The target is an LprI-like N-terminal domain-containing protein from Mannheimia, and the sequence used here may be a single domain of it. Its binding site lies on helices, where aliphatic and aromatic side chains sit among polar and charged ones.

Target sequence: MKKYALLIMLPAMATAEVNYSSTFIKCRSNESNNVDLANCISEETNRQEKRLNKVYNQYLKTLSPNHSKAFKEAQRAWIKYKDLSVKAAAMEYEGGSLAGISSSYKYMDMTIEKADEIEKLLKEANSR

Starting nanobody (VHH): QVQLQESGGGLVQAGGSLRLSCTASGRTSITRPMGWFRQAPGKDREFVAAINKSGTSTDNAGSVKGRFTISRDNAKNTVYLQMNSLKPEDTAVYYCAADIYSDDLDEDDFVYWGQGTQVTVSS

Co-folded model of the target and the binder:
Amino acid sequence: MKKYALLIMLPAMATAEVNYSSTFIKCRSNESNNVDLANCISEETNRQEKRLNKVYNQYLKTLSPNHSKAFKEAQRAWIKYKDLSVKAAAMEYEGGSLAGISSSYKYMDMTIEKADEIEKLLKEANSR
Amino acid sequence: QVQLQESGGGLVQAGGSLRLSCTASGRTSITRPMGWFRQAPGKDREFVAAINKSGTSTDNAGSVKGRFTISRDNAKNTVYLQMNSLKPEDTAVYYCAADIYSDDLDEDDFVYWGQGTQVTVSS
């Protein structure tokens, strides 16, 4: 049987999906309502923000002072972009419980993606 | 997102004391470096004091050294600014700020800001 068109899909676009921890995936698969899901997101967000802070500060230590300054400027701009993106995600649902879930997912996803990006930079810097 | 709420501002006579509080809340409960900044009318915002995550290291601007003390209570997610020997030039809006990413107390790394609380010191 076939089935699937063979997708000449962009595998890199498929890898744009967020790399959630196994803890979050297990937590999410066991919940049955939006309150329990919100708790899973909150706990994963805490873990991933700690990772982001750790890899960010470790990466800065590998940089020259001028490079570190430029990287910090980029991170400050990214924080503004993240906060606005999270606000926009909430506005899709205008104050309902889905607004909270949507914005919380966006915050968590952007945090994980940035932490992954910086962790890759750190690993490359350490391999030099 | 971190939400910061300042309190404790007001009117005080020169030589008096005031204690500002700043309570942090938001999507995460991560303890962060925190700081106080102020802006007088017609002037740029300036650094006042900062405190690391654990509360074991602080930094103060020279203009307030010896008069202002920053401290924190991490159980309450609250940072304080004890202001003693107040002078009319201390009149400003005082802003609480939080760093999300840096382990140092670099003024440029504070990215979340409160709404501010007015402190007015009369002569």
């Amino acid at each position: 049987m076939k089935k699937y068109a063979l997708l000449i899909m962009l595998p890199a676009m498929a890898t744009a999906e967020v790399n959630y921890s196994s803890t979050f995936i297990k937590c999410r698969s066991n919940e049955s309502n939006n309150v329990d899901l919100a708790n899973c997101i909150s706990e994963e967000t805490n873990r991933q923000e700690k990772r982001l802070n750790k890899v960010y500060n470790q990466y800065l230590k590998t940089l020259s002072p001028n490079h570190s300054k430029a990287f910090k400027e980029a991170q400050r701009a990214w924080i503004k972009y993240k906060d606005l993106s999270v606000k926009a995600a909430a506005m899709e649902y205008e104050g309902g419980s889905l607004a909270g879930i949507s914005s919380s997912y966006k915050y968590m996803d952007m945090t994980i993606e940035k932490a992954d990006e910086i962790e890759k930079l750190l690993k490359e810097a350490n391999s030099r | 997102q971190v939400q910061l709420q300042e309190s404790g501002g007001g009117l005080v006579q020169a030589g008096g004391s005031l204690r500002l509080s700043c309570t942090a809340s938001g999507r995460t409960s991560i303890t962060r470096p925190m700081g106080w900044f102020r802006q007088a009318p017609g002037k740029d915002r300036e650094f006042v004091a900062a405190i690391n995550k654990s509360g074991t290291s602080t930094d103060n601007a020279g203009s307030v050294k010896g008069r202002f003390t920053i401290s924190r209570d991490n159980a309450k997610n609250t940072v304080y600014l004890q202001m003693n020997s107040l002078k009319p030039e201390d009149t400003a809006v005082y802003y609480c700020a939080a760093d999300i990413y840096s382990d140092d107390l670099d003024e440029d790394d504070f990215v979340y800001w409160g709404q501010g609380t007015q402190v007015t010191v009369s002569s």

All structures and binding outcomes described here were computed, and none was measured. Residues are numbered sequentially along each chain, not by an antibody scheme. Each mutant was made from the best design so far and compared with it.

In the starting model, the binder's CDR1 lay against target E49 and Y107. CDR3 placed Y101 among target L52, Y56, W78 and I79, while its aspartates paired with target K72 and R76.

The first mutant carried I100F in CDR3, and predicted affinity increased. The isoleucine had rested on target I79, whereas the phenylalanine also reached Y56 and Q75. The larger ring probably covered this surface better, although binder Y101 lost its own contact with I79. I100F was carried forward.

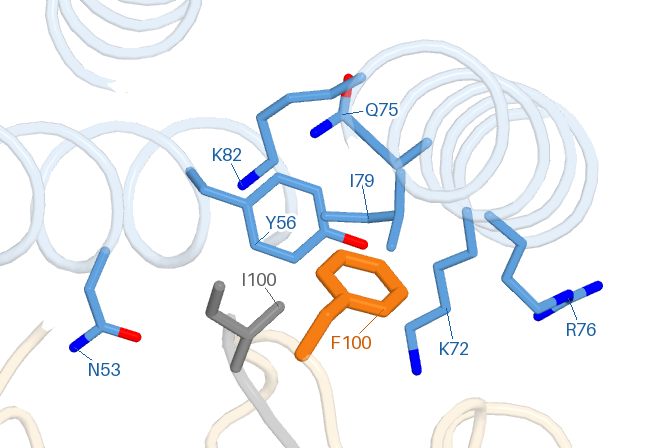
I100F, with the old side chain in gray, the new one in orange and target residues including Y56, Q75 and I79 in blue. Only one of the repeated predictions is pictured each time, with dashes for its possible hydrogen bonds; the description keeps to bonds found in a majority of the models.

With S102R, also in CDR3, predicted affinity decreased sharply. The serine had only grazed target Y56, N57 and K72, and the arginine mutant could not be placed reliably on the target. A long, positive side chain may have been hard to accommodate near K72. The serine was kept.

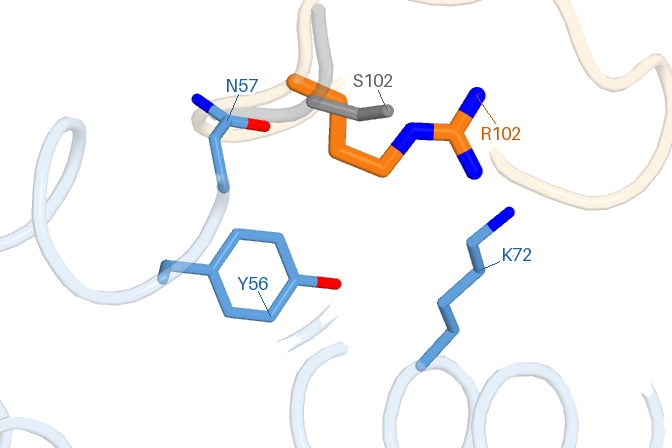
S102R, shown with target Y56, N57 and K72.

The CDR3 replacements D99A and F110M together increased predicted affinity. Position 99 made no lasting target contact before or after, and M110 merely brushed target R76, while CDR1 lost some contacts. The contacts do not explain the gain, and neither replacement can be credited alone. Both joined I100F in the best design so far.

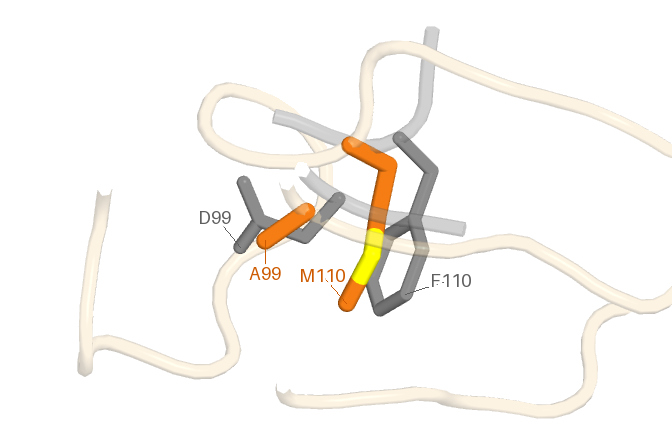
D99A and F110M, with no target residue close enough to be drawn.

Combining K53Q in CDR2 with F100W in CDR3 decreased predicted affinity. Binder residue 53 stayed in marginal contact with target N53. F100, which now lay against target I79 and K82, gave way to a tryptophan touching L52, Y56, Q75, W78, I79 and K114. However, the hydrogen bonds from binder D103 to target N57 and from binder Y112 to target D83 disappeared. The bulkier ring may have displaced its neighbors, though its effect was not isolated. Neither replacement was kept.

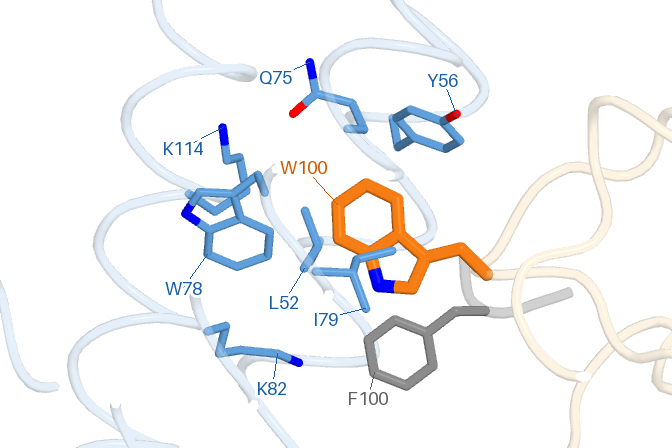
F100W among target L52, Y56, W78, I79 and K114.

For I30D in CDR1 together with D109Q in CDR3, the decrease in predicted affinity was large. Binder I30 had leaned on target E49, whereas the aspartate only skimmed target K50. Glutamine at 109 stayed against target K72 and hydrogen-bonded to Y56, but lost the salt bridge to K72. Either an acid near E49 or the missing charge pair could have been costly, and both replacements were dropped.

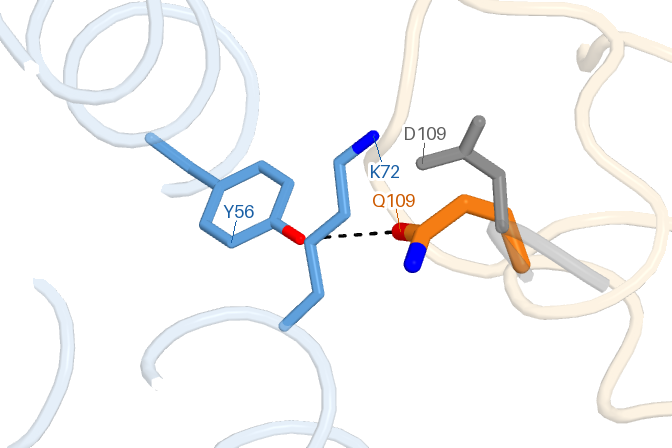
D109Q beside target Y56 and K72.

S29D in CDR1 decreased predicted affinity and was discarded. The serine had touched target N46 and hydrogen-bonded to E49. The aspartate instead put a negative charge close to that glutamate, probably turning an attraction into a repulsion.

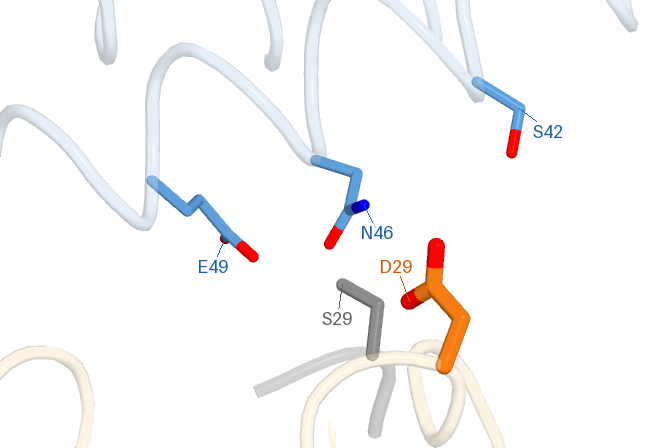
S29D near target S42, N46 and E49.

The mutant Y112G, at the end of CDR3, showed a decrease in predicted affinity. The tyrosine had lain against target I79 and hydrogen-bonded to D83, and glycine, lacking a side chain, did neither. New contacts from binder T28 to target T45, N46 and E49 apparently did not compensate, so Y112 stayed.

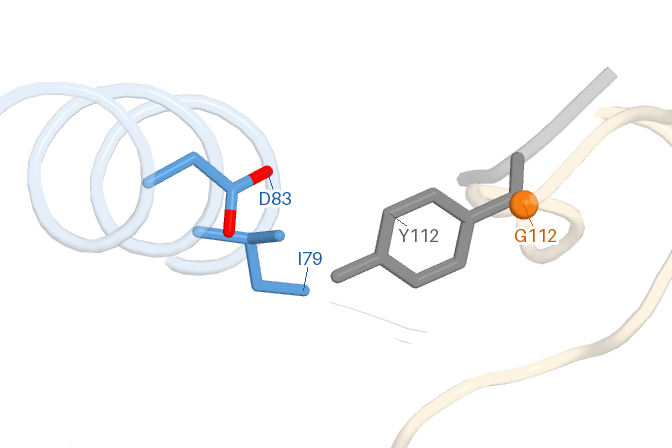
Y112G, shown with target I79 and D83.

When D109N was made in CDR3, predicted affinity decreased. Asparagine has nearly the shape of aspartate but no charge, and it remained against target K72 with a hydrogen bond in place of the salt bridge. This suggested that the charge itself mattered, especially as the decrease came despite a new salt bridge from binder R27 to target E49. The aspartate was retained.

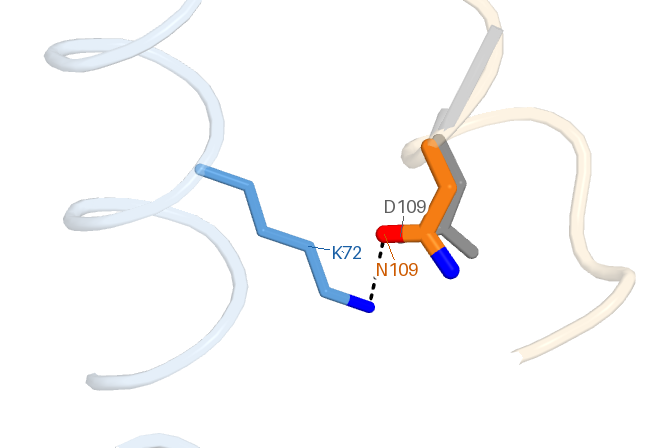
D109N beside target K72.

At the same position, D109T decreased predicted affinity greatly. Threonine still touched target K72 but formed neither a salt bridge nor a hydrogen bond with it. Binder R27 gained contacts, but binder D103 and Y112 lost hydrogen bonds to target N57 and D83. A short, branched, neutral residue seemed a poorer substitute than asparagine, and D109 again stayed.

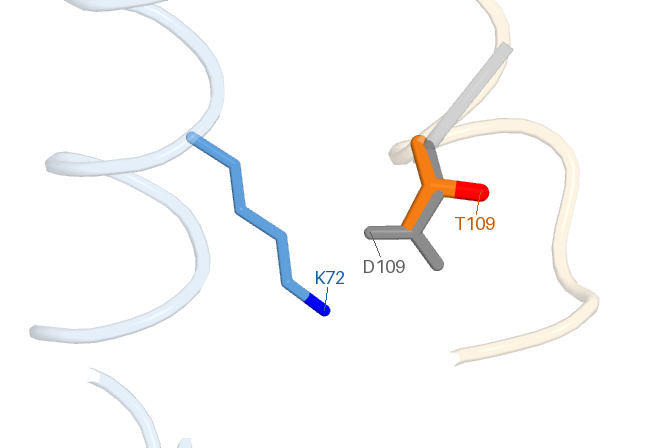
D109T beside target K72.

Y112W in CDR3 brought a decrease in predicted affinity. Tryptophan preserved the contact with target I79 but not the hydrogen bond to D83, and binder D103 lost a hydrogen bond to target N57. Taken with the glycine mutant, this suggested that the position benefited from tyrosine's hydroxyl and that a ring alone was not enough. The tyrosine was kept.

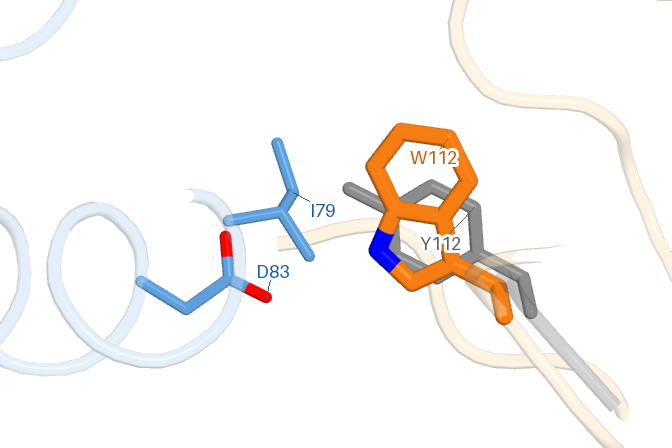
Y112W, shown with target I79 and D83.

The CDR3 charge reversal D106K left predicted affinity essentially unchanged. In the best design so far, D106 made only glancing contact with target K72. The lysine found no stable partner, and binder D108 formed a salt bridge with K72, which may have offset any loss. The replacement was not adopted.

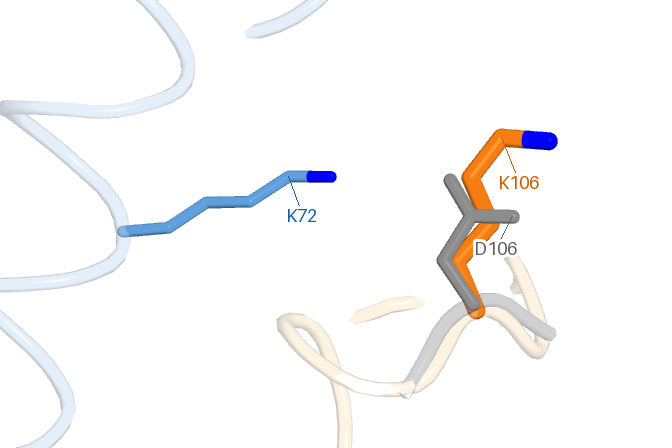
D106K, shown with target K72.

With Y101D in CDR3, predicted affinity decreased. The tyrosine had nestled among target L52, Y56, W78 and I79, with its backbone hydrogen-bonded to N57, whereas the aspartate rested only on N53. Binder F100 picked up contacts with target L52 and Y56, but a small, charged residue was probably ill suited to this largely nonpolar patch. Y101 remained.

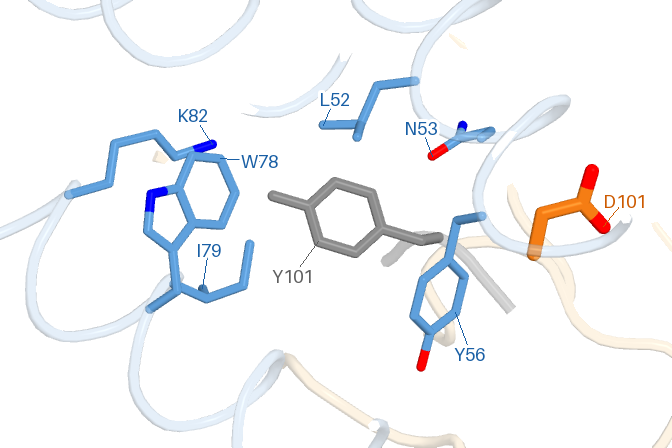
Y101D among target L52, N53, Y56, W78 and I79.

The CDR1 replacement R27V decreased predicted affinity. The arginine had lain against target Y107, while valine made no persistent target contact, probably because it was too short to reach. The hydrogen bond from binder Y112 to target D83 was lost as well, and R27 was retained.

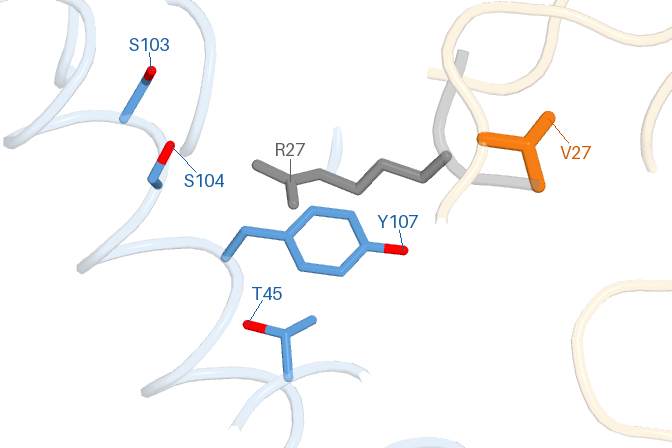
R27V, shown with target T45, S103, S104 and Y107.

Reversing two CDR1 charges with R27E and R32D produced a steep decrease in predicted affinity. Binder R27 had contacted target Y107, and R32 had lightly touched target E49, but the mutant had no dependable binding geometry. Added acids near E49 may have been repelled, although the two effects could not be separated. Neither replacement was carried forward.

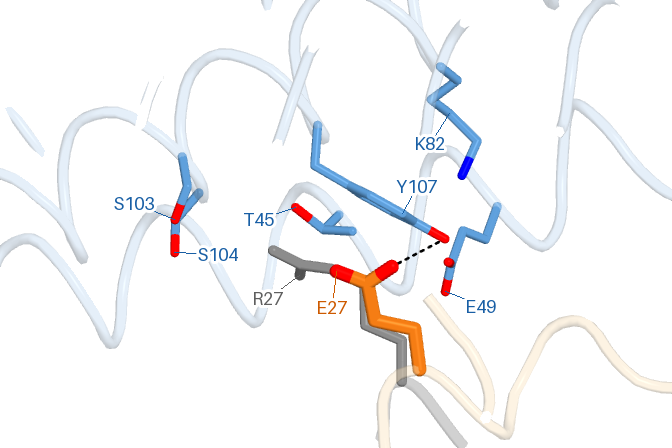
R27E, shown with target residues including T45, E49 and Y107.

With R32Q in CDR1, predicted affinity increased greatly. The arginine had been at the edge of contact with target E49, and the glutamine made no steady contact of its own. The gains appeared elsewhere: binder R27 formed a salt bridge with E49, and binder Y101 touched and hydrogen-bonded to E49 while leaving target Y56. A neutral residue at 32 may have freed E49 for these partners without adding a repelling charge. R32Q was kept.

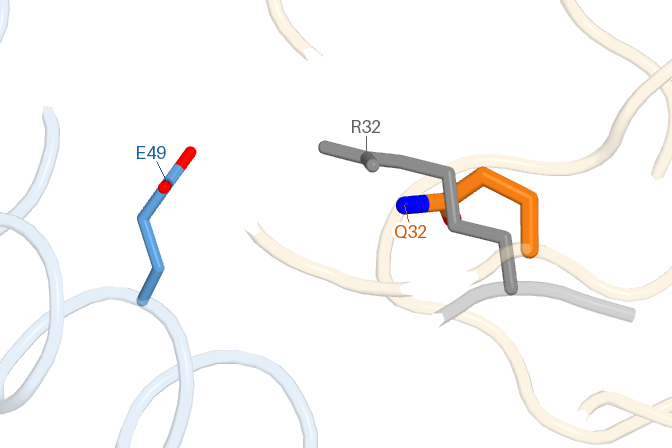
R32Q, shown with target E49.

The best design overall carried R32Q, D99A, I100F and F110M. Its predicted affinity was far higher than that of the starting nanobody, and its interface was modelled with confidence.

Final sequence: QVQLQESGGGLVQAGGSLRLSCTASGRTSITQPMGWFRQAPGKDREFVAAINKSGTSTDNAGSVKGRFTISRDNAKNTVYLQMNSLKPEDTAVYYCAAAFYSDDLDEDDMVYWGQGTQVTVSS

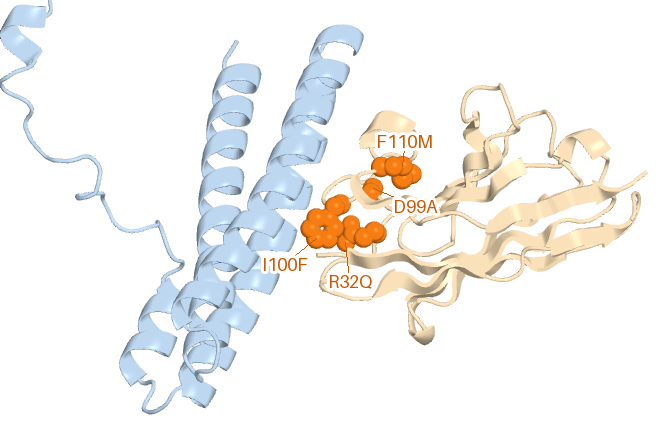
The whole final complex, with the target in pale blue, the binder in pale orange and the side chains that differ from the start as orange spheres.

Against this target, the predictions favored an aromatic core in CDR3. It consisted of phenylalanine at 100 against target I79, tyrosine at 101 against target L52, W78 and I79, and tyrosine at 112 spanning target I79 and D83. Around it, binder D103 hydrogen-bonded to target N53 and N57, and other aspartates met target K69 and K72. Aspartate was preferred at 109, whereas 106 tolerated a reversed charge. In CDR1, the predictions favored arginine at 27 to reach target E49 and Y107, serine at 29 to hydrogen-bond to E49, and neutral glutamine at 32.

The predictions disfavored acidic binder residues near target E49, arginine at 102, neutral substitutes at 109 and the loss of either interface tyrosine in CDR3. Extra bulk was no dependable route to higher predicted affinity, since tryptophan did not help at 112 or, when paired with K53Q, at 100.